# Changing a minibinder against a VRR-NUC domain-containing protein

The starting design is a 79-residue minibinder, and the prediction finds no reliable way to seat it on its target, a VRR-NUC domain-containing protein. The structures and outcomes here are all computed, not measured, with each effect reflecting how a model rates the predicted interface.

Target sequence: MSFRRAAKVDDNQKQVVALFRKHGWYVLIISQLKNCCDIIVSKRGVTIAIEIKDGKKPPSGRKLSEGELKFKSEWQGLYELVVCDEDVININNKSFEK

Starting design: SEAEALLERMRALVAGGGSDREVQRIFARILRQLQRNAARRNGKDPREIDVDDLSPEDRRLLMAMIRLRAEFGRRRRRQ

Predicted complex (target, then binder):
Amino acid sequence: MSFRRAAKVDDNQKQVVALFRKHGWYVLIISQLKNCCDIIVSKRGVTIAIEIKDGKKPPSGRKLSEGELKFKSEWQGLYELVVCDEDVININNKSFEK
Amino acid sequence: SEAEALLERMRALVAGGGSDREVQRIFARILRQLQRNAARRNGKDPREIDVDDLSPEDRRLLMAMIRLRAEFGRRRRRQ
Repeated sequence: MSFRRAAKVDDNQKQVVALFRKHGWYVLIISQLKNCCDIIVSKRGVTIAIEIKDGKKPPSGRKLSEGELKFKSEWQGLYELVVCDEDVININNKSFEK
Repeated sequence: SEAEALLERMRALVAGGGSDREVQRIFARILRQLQRNAARRNGKDPREIDVDDLSPEDRRLLMAMIRLRAEFGRRRRRQ
């Protein structure tokens, strides 16, 4: 039973990645780099750094760590926090339209 | 390679104090070039490229350009 929670976390990231790809975004996973976000997405010349958190956790479990805050402040480009599928849809809609 | 040439141009922009817009645009161009290279090599639609489709060399280029983008951010914060 307990390892299903770890698998659910993996499924959340996989689901976010799959949804970006479904909407035509090129997705590269970079979470293994020190002090980087989880993924970089790109479509039609727009590049966005994406941090993925579990939207079912309390607000404290969704806060950016010190290293994540450092990346966010240094990136200087577009940056989004994604906690659920709706966030992906909203990002897709606003990136090329109002 | 074209991707390496673009990375060297990005390095020059970062070192020379290029604007955020210039750095963002060249970053996107390099990423698109890596996507095109991988698609050509694998016979895939560019939008279906995943990280496993990148050559080891192109993955290293990606890591280098991400680090360079971060360096640009650090330099601008120091003003």

Each step changes the binder and compares the result with the parent, meaning the best design so far.

Step 1. D52A, in the loop between the binder's second and third helices, makes no appreciable difference to the prediction. It trades a negatively charged side chain for a methyl group, but the binder has no settled position with either, so there are no dependable contacts to compare. The starting design remains the parent.

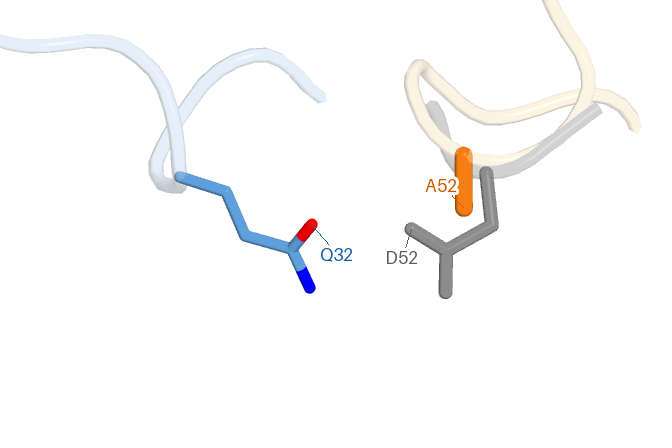
D52A near target Q32, with the old binder laid onto the new pose; in the close-ups the old side chain is gray, the new one orange and target residues blue. These views use one predicted model apiece and draw its polar contacts as dashes; a bond that most other predictions lack is treated as absent in the text.

Step 2. Q24D/R47E/R59Q has a positive predicted effect, and the binder now takes up a defined position. D24, in helix 2, makes a backbone hydrogen bond with target T47, and E47, in the loop, makes one with target R21. Q59, in helix 3, finds no lasting partner. Together the changes remove two positive charges and add two negative ones, which may suit a target rich in lysine and arginine, though their separate shares are unknown. This variant becomes the parent.

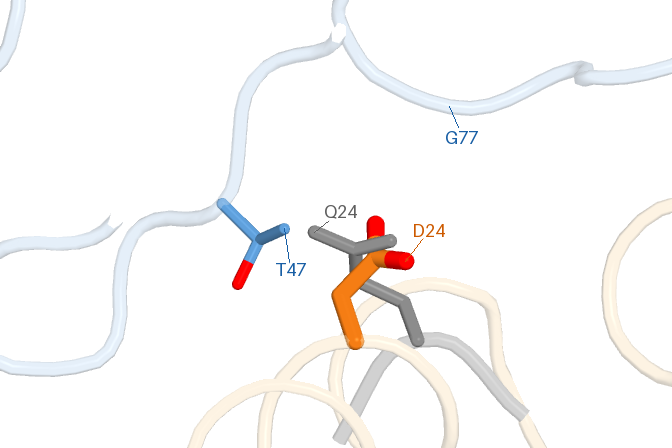
Q24D, shown with target T47 and G77.

Step 3. R25Q/F27Y, both in helix 2, scores far below the parent and leaves the binder without a dependable pose. In the parent, R25 only grazes target G45, while F27 rests against target I40, T47 and W75. That largely nonpolar patch suits a phenyl ring, and tyrosine's added hydroxyl may find neither room nor a partner there. This makes F27Y the likelier cause, but R25Q cannot be excluded. Both are dropped.

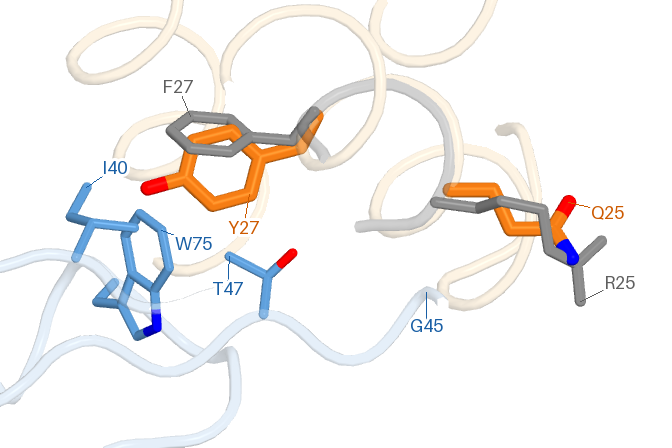
R25Q/F27Y laid onto the earlier design's pose, with target I40, G45, T47 and W75.

Step 4. With E48T/R69Y, the modeled interaction gets much weaker, and the binder's placement becomes uncertain. Loop residue E48 has only a glancing contact with target R21. R69, in helix 3, does more: it lies against target W75 and hydrogen-bonds to that residue's backbone. Arginine combines a long, flexible stalk with a tip that donates hydrogen bonds, and a rigid tyrosine probably cannot reproduce that geometry, although E48T may share the blame. The parent is kept.

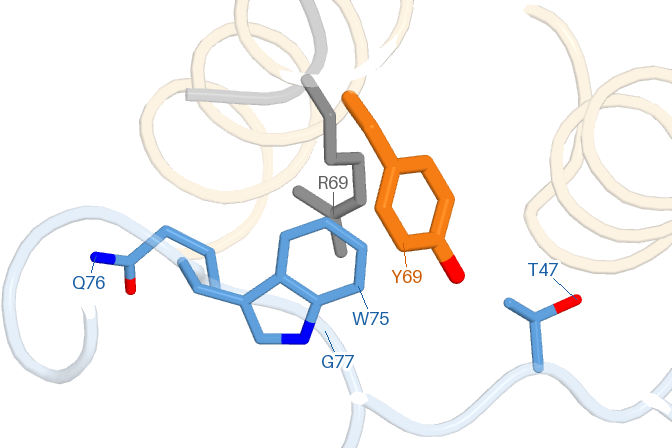
R69Y, shown with target T47, W75, Q76 and G77.

Step 5. The predicted effect of A28I/E47V is negative, with no reliable pose for the variant. In the parent, A28 in helix 2 just reaches target S42 and T47, and E47 has its backbone hydrogen bond with target R21. Isoleucine may fit the first site awkwardly, or valine may alter the loop's shape while removing a negative charge near an arginine. The pair cannot tell these explanations apart, and neither change is carried forward.

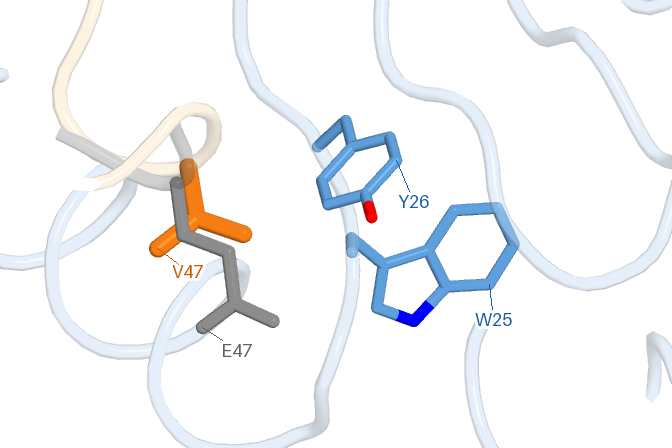
E47V, shown with target W25 and Y26.

Step 6. R25H/F27V/M63F scores below the parent, and the prediction no longer places the binder with confidence. The changes affect R25's faint contact with target G45, F27's seat on target I40, T47 and W75, and the packing of helix 3 residue M63 against target L33. Valine is too short to cover what a phenyl ring covers, and phenylalanine is less adaptable than methionine. Along with step 3, this suggests that F27 fits its patch well, though both steps also replace R25. The parent stands.

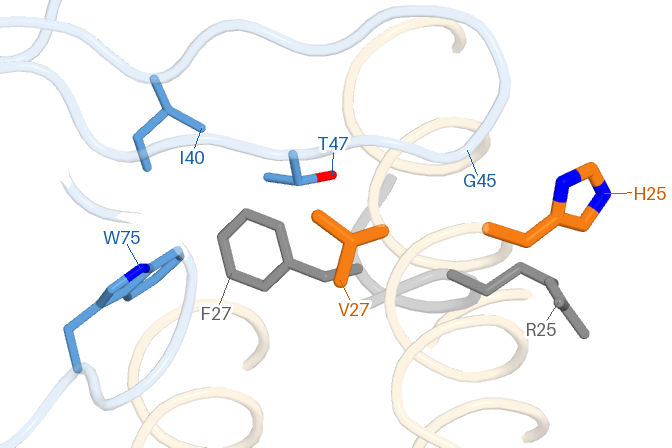
R25H/F27V, shown with target I40, G45, T47 and W75.

Step 7. D50K, in the loop, weakens the modeled interaction. D50 lies against target I29 in the parent, whereas the lysine variant has no settled pose. A contact with isoleucine does not explain a preference for aspartate. The charge reversal may be unwelcome near this positively charged target, or it may disturb the loop itself. D50 stays.

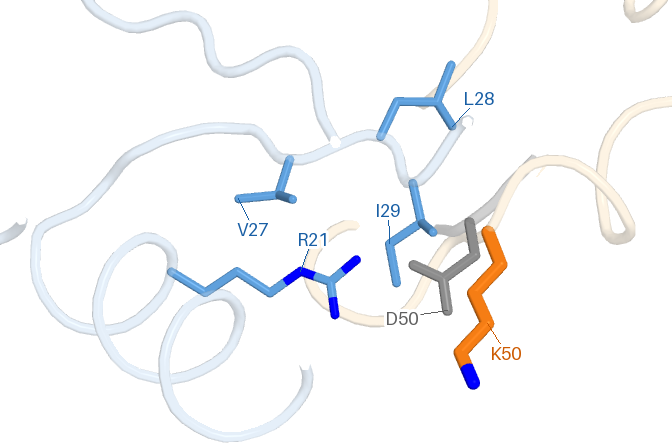
D50K laid onto the earlier design's pose, with target R21, V27, L28 and I29.

Step 8. A28V/A70L makes the modeled interaction stronger. Where A28 only skims target S42 and T47, V28 sits firmly against them. In helix 3, A70 hardly reaches target E74, but L70 nestles against target F71, E74 and W75. Both larger nonpolar side chains appear to fill space that alanine leaves empty, and the gain cannot be assigned to just one.

The wider interface shifts too. Binder Q35 gains a hydrogen bond to target Y26, while binder L62 and I66 meet target L33 and C36, respectively. Binder D24 loses its hydrogen bond with target T47, binder F27 leaves that same threonine, and binder D50 leaves target I29. This is the new parent.

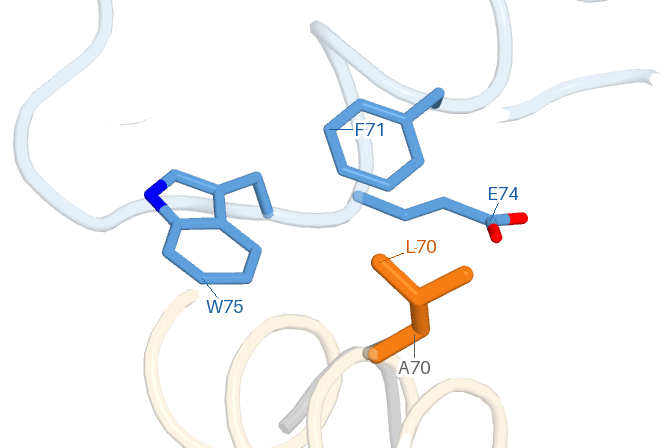
A70L, shown with target F71, E74 and W75.

Step 9. D52N/Q59E scores about level with the parent. Binder D52 has a salt bridge with target R4, which the neutral N52 gives up for light contact with target R4 and Q32. Meanwhile binder Q59, which rests on target F3 and hydrogen-bonds to R4, becomes a glutamate that lies against R4 and forms its own salt bridge. Binder V51 also gains a backbone hydrogen bond with that arginine. The charge pair has in effect moved from the loop to helix 3, which may explain the even result. The parent is unchanged.

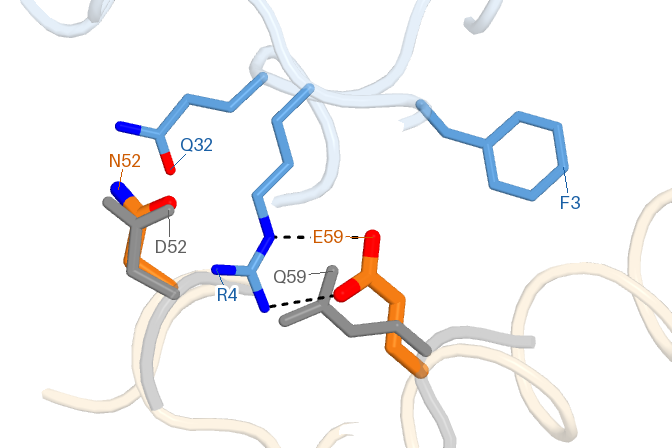
D52N/Q59E, shown with target F3, R4 and Q32.

Step 10. For V51G, in the loop, the predicted effect is roughly neutral. V51 leans on target L33, whereas glycine, with no side chain, only brushes target Q32. Elsewhere, binder Q35 loses its hydrogen bond to target Y26, binder Q59 leaves target F3, and binder I66 leaves target C36. The contacts do not explain why these losses cost so little. The parent keeps its valine.

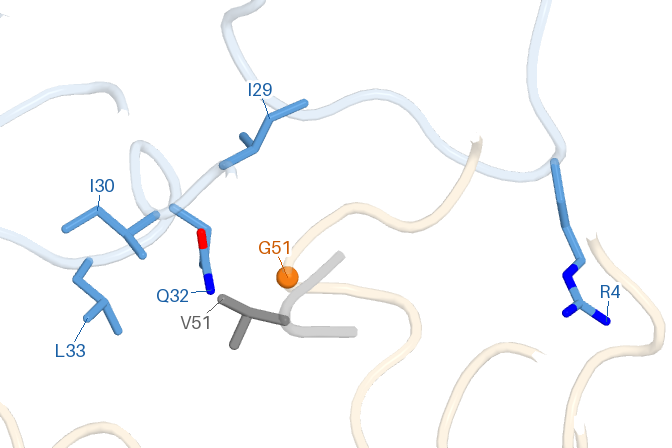
V51G, shown with target R4, I29, I30, Q32 and L33.

Step 11. V28M has a negative predicted effect. Methionine keeps valine's contacts with target S42 and T47 and extends to target Y26. However, its neighbor on the binder, F27, comes away from target I40 and W75, and binder E47 no longer packs against target R21. The longer side chain seems to nudge helix 2 out of its seat, a reminder that one residue can gain contact while the interface as a whole suffers. V28 is retained.

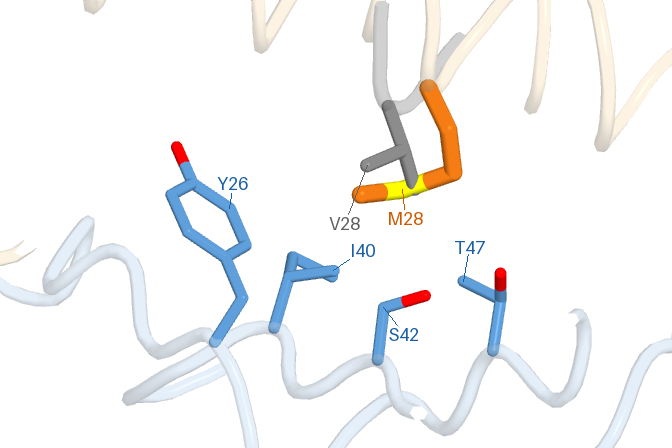
V28M, shown with target Y26, I40, S42 and T47.

Step 12. E47V/L70I/R74Y scores far below the parent, with no trustworthy pose. All three replaced residues are engaged in the parent: E47 packs and makes a backbone hydrogen bond with target R21, L70 lies on target F71, E74 and W75, and R74 in helix 3 packs and forms a salt bridge with target E74. Tyrosine cannot make that salt bridge, and isoleucine branches closer to the backbone than leucine, which changes its shape and suits a helix less well. Any of the three could contribute, and none is kept.

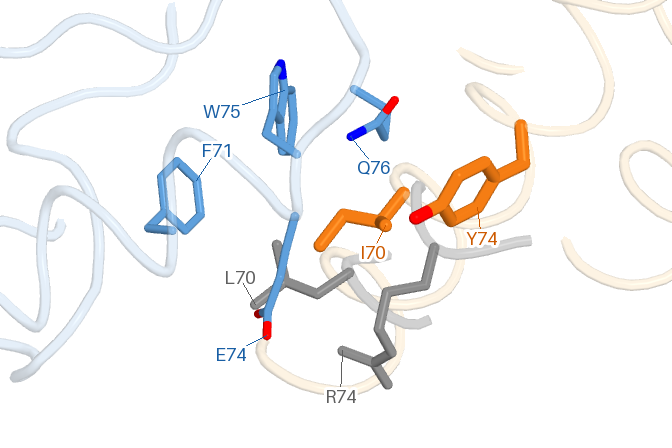
L70I/R74Y, shown with target F71, E74, W75 and Q76.

Step 13. Under R69M/L70I, the modeled interaction weakens sharply, and the binder again lacks a settled position. Methionine resembles arginine's stalk but cannot donate R69's hydrogen bond to the backbone of target W75. Isoleucine may also spoil L70's fit against target F71, E74 and W75. Steps 4 and 13 cast suspicion on replacing R69, and steps 12 and 13 on L70I, but neither is tested alone. The parent stays as it is.

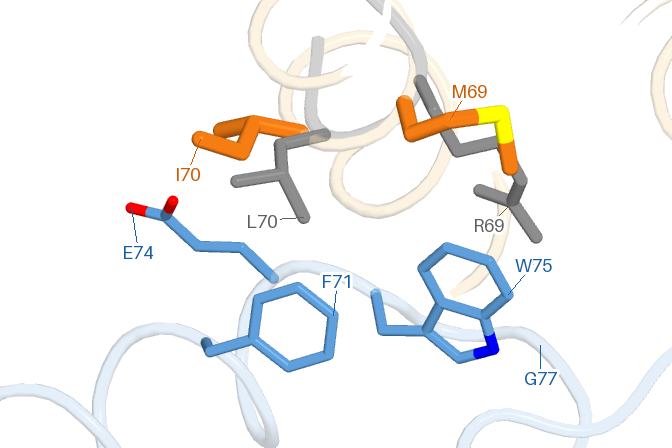
R69M/L70I laid onto the earlier design's pose, with target F71, E74, W75 and G77.

Step 14. D20E, in helix 2, scores above the parent. D20 has no persistent contact with the target, while glutamate, with the same charge and one more methylene, just reaches the target's loop at Q76, G77 and L78. The extra reach may help, as may glutamate's greater preference for helices, but such light contact is only a partial explanation. E20 is carried forward.

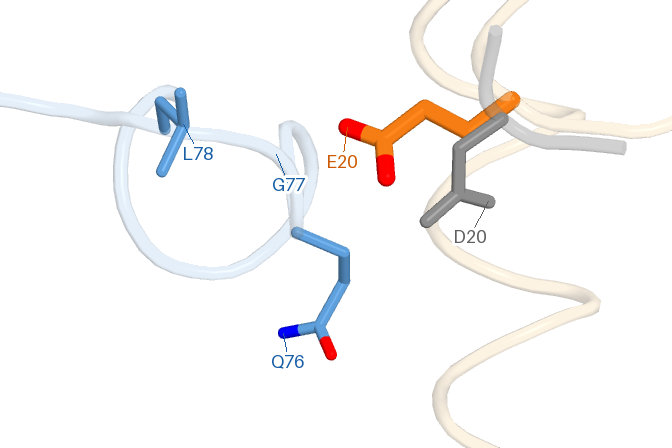
D20E, shown with target Q76, G77 and L78.

Step 15. The predicted effect of D52A/L54F, both in the loop, is positive. Position 52 gives up its salt bridge with target R4 and, as alanine, makes a backbone hydrogen bond with target Q32. L54 has no regular partner, whereas F54 lightly touches target L28. Binder V51 and M63 both leave target L33, while V51 gains target F3 and binder I66 gains target M1. The loop seems to resettle in a way that brings the target's N-terminal residues into closer nonpolar contact. D52A alone is neutral in step 1, but that parent has no defined pose, so the credit here cannot be divided. This variant becomes the parent.

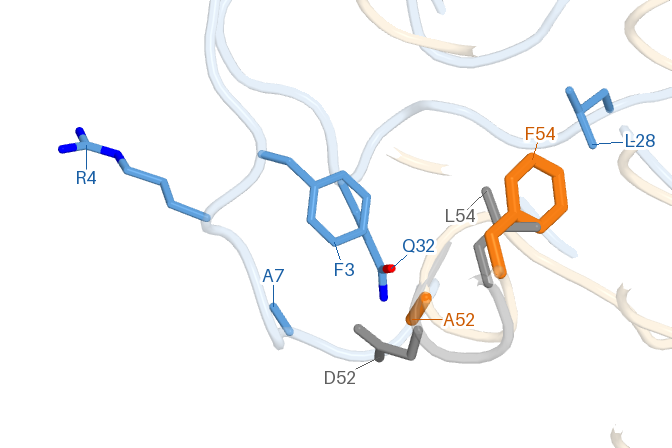
D52A/L54F, shown with target F3, R4, A7, L28 and Q32.

Step 16. V51G, applied to this parent, makes the modeled interaction weaker. V51 now sits against target F3 and I30, and glycine exchanges that for a faint contact with target Q32. Binder M63 returns to target L33, apparently without making up the loss. The same change is neutral in step 10, which suggests that valine matters more once the loop is arranged against F3 and I30. V51 stays.

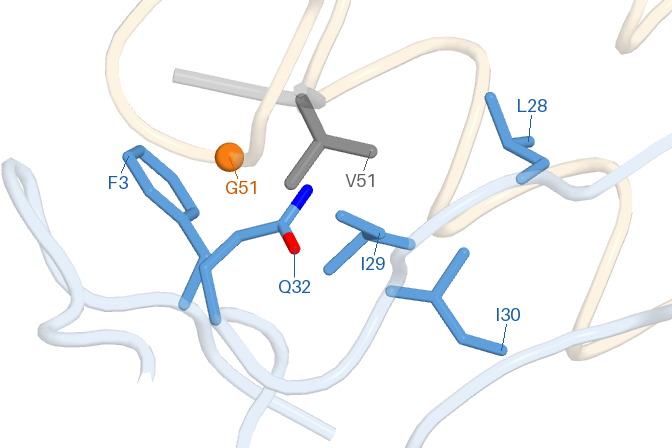
V51G, shown with target F3, L28, I29, I30 and Q32.

The best design overall is the one from step 15, carrying D20E/Q24D/A28V/R47E/D52A/L54F/R59Q/A70L. It scores far above the starting design, and its interface is predicted with confidence.

Final design: SEAEALLERMRALVAGGGSEREVDRIFVRILRQLQRNAARRNGKDPEEIDVADFSPEDQRLLMAMIRLRLEFGRRRRRQ

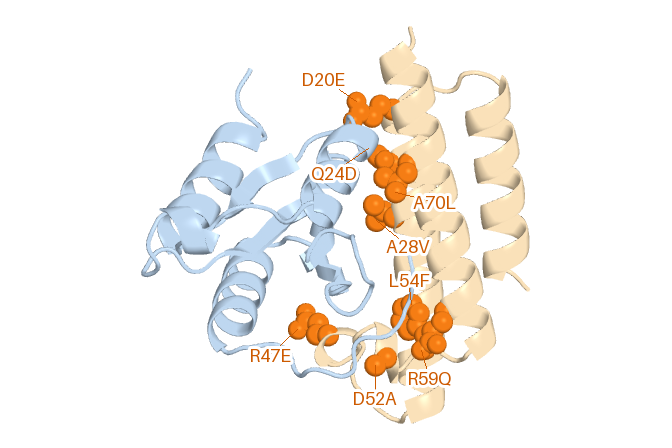
The whole final complex, with the target pale blue, the binder pale orange and the side chains that differ from the start as orange spheres.

For this target, the predictions favor a binder whose helix 2 lays nonpolar side chains across the target's strands. Binder F27 covers target I40 and W75, a compact V28 fits target Y26, S42 and T47, and L31 meets target Y26, L28 and I40. Binder R32 and Q35 flank target Y26, with Q35 adding a hydrogen bond. Acidic residues at binder positions 20 and 24 lie near the target's Q76–L78 loop and T47, respectively.

On helix 3, the predictions favor leucine at position 70 against target F71, E74 and W75, with arginines around it. Binder R69 bonds to the backbone of target W75, R74 pairs with target E74, and R77 hydrogen-bonds to target S73. Earlier in that helix, Q59 and M63 rest on target F3, L62 on target L33, and I66 on target M1 and C36. In the binder's loop, the favored arrangement has E47 against target R21, V51 on target F3 and I30, a small A52 making a backbone hydrogen bond with target Q32, and F54 near target L28.

The clearest things to avoid, because each scores lower on its own, are methionine at binder position 28, lysine at 50 and, in the final loop arrangement, glycine at 51. The predictions also disfavor variants that replace binder F27, E47, R69, L70 or R74, although those changes always come in combination and their individual costs remain uncertain.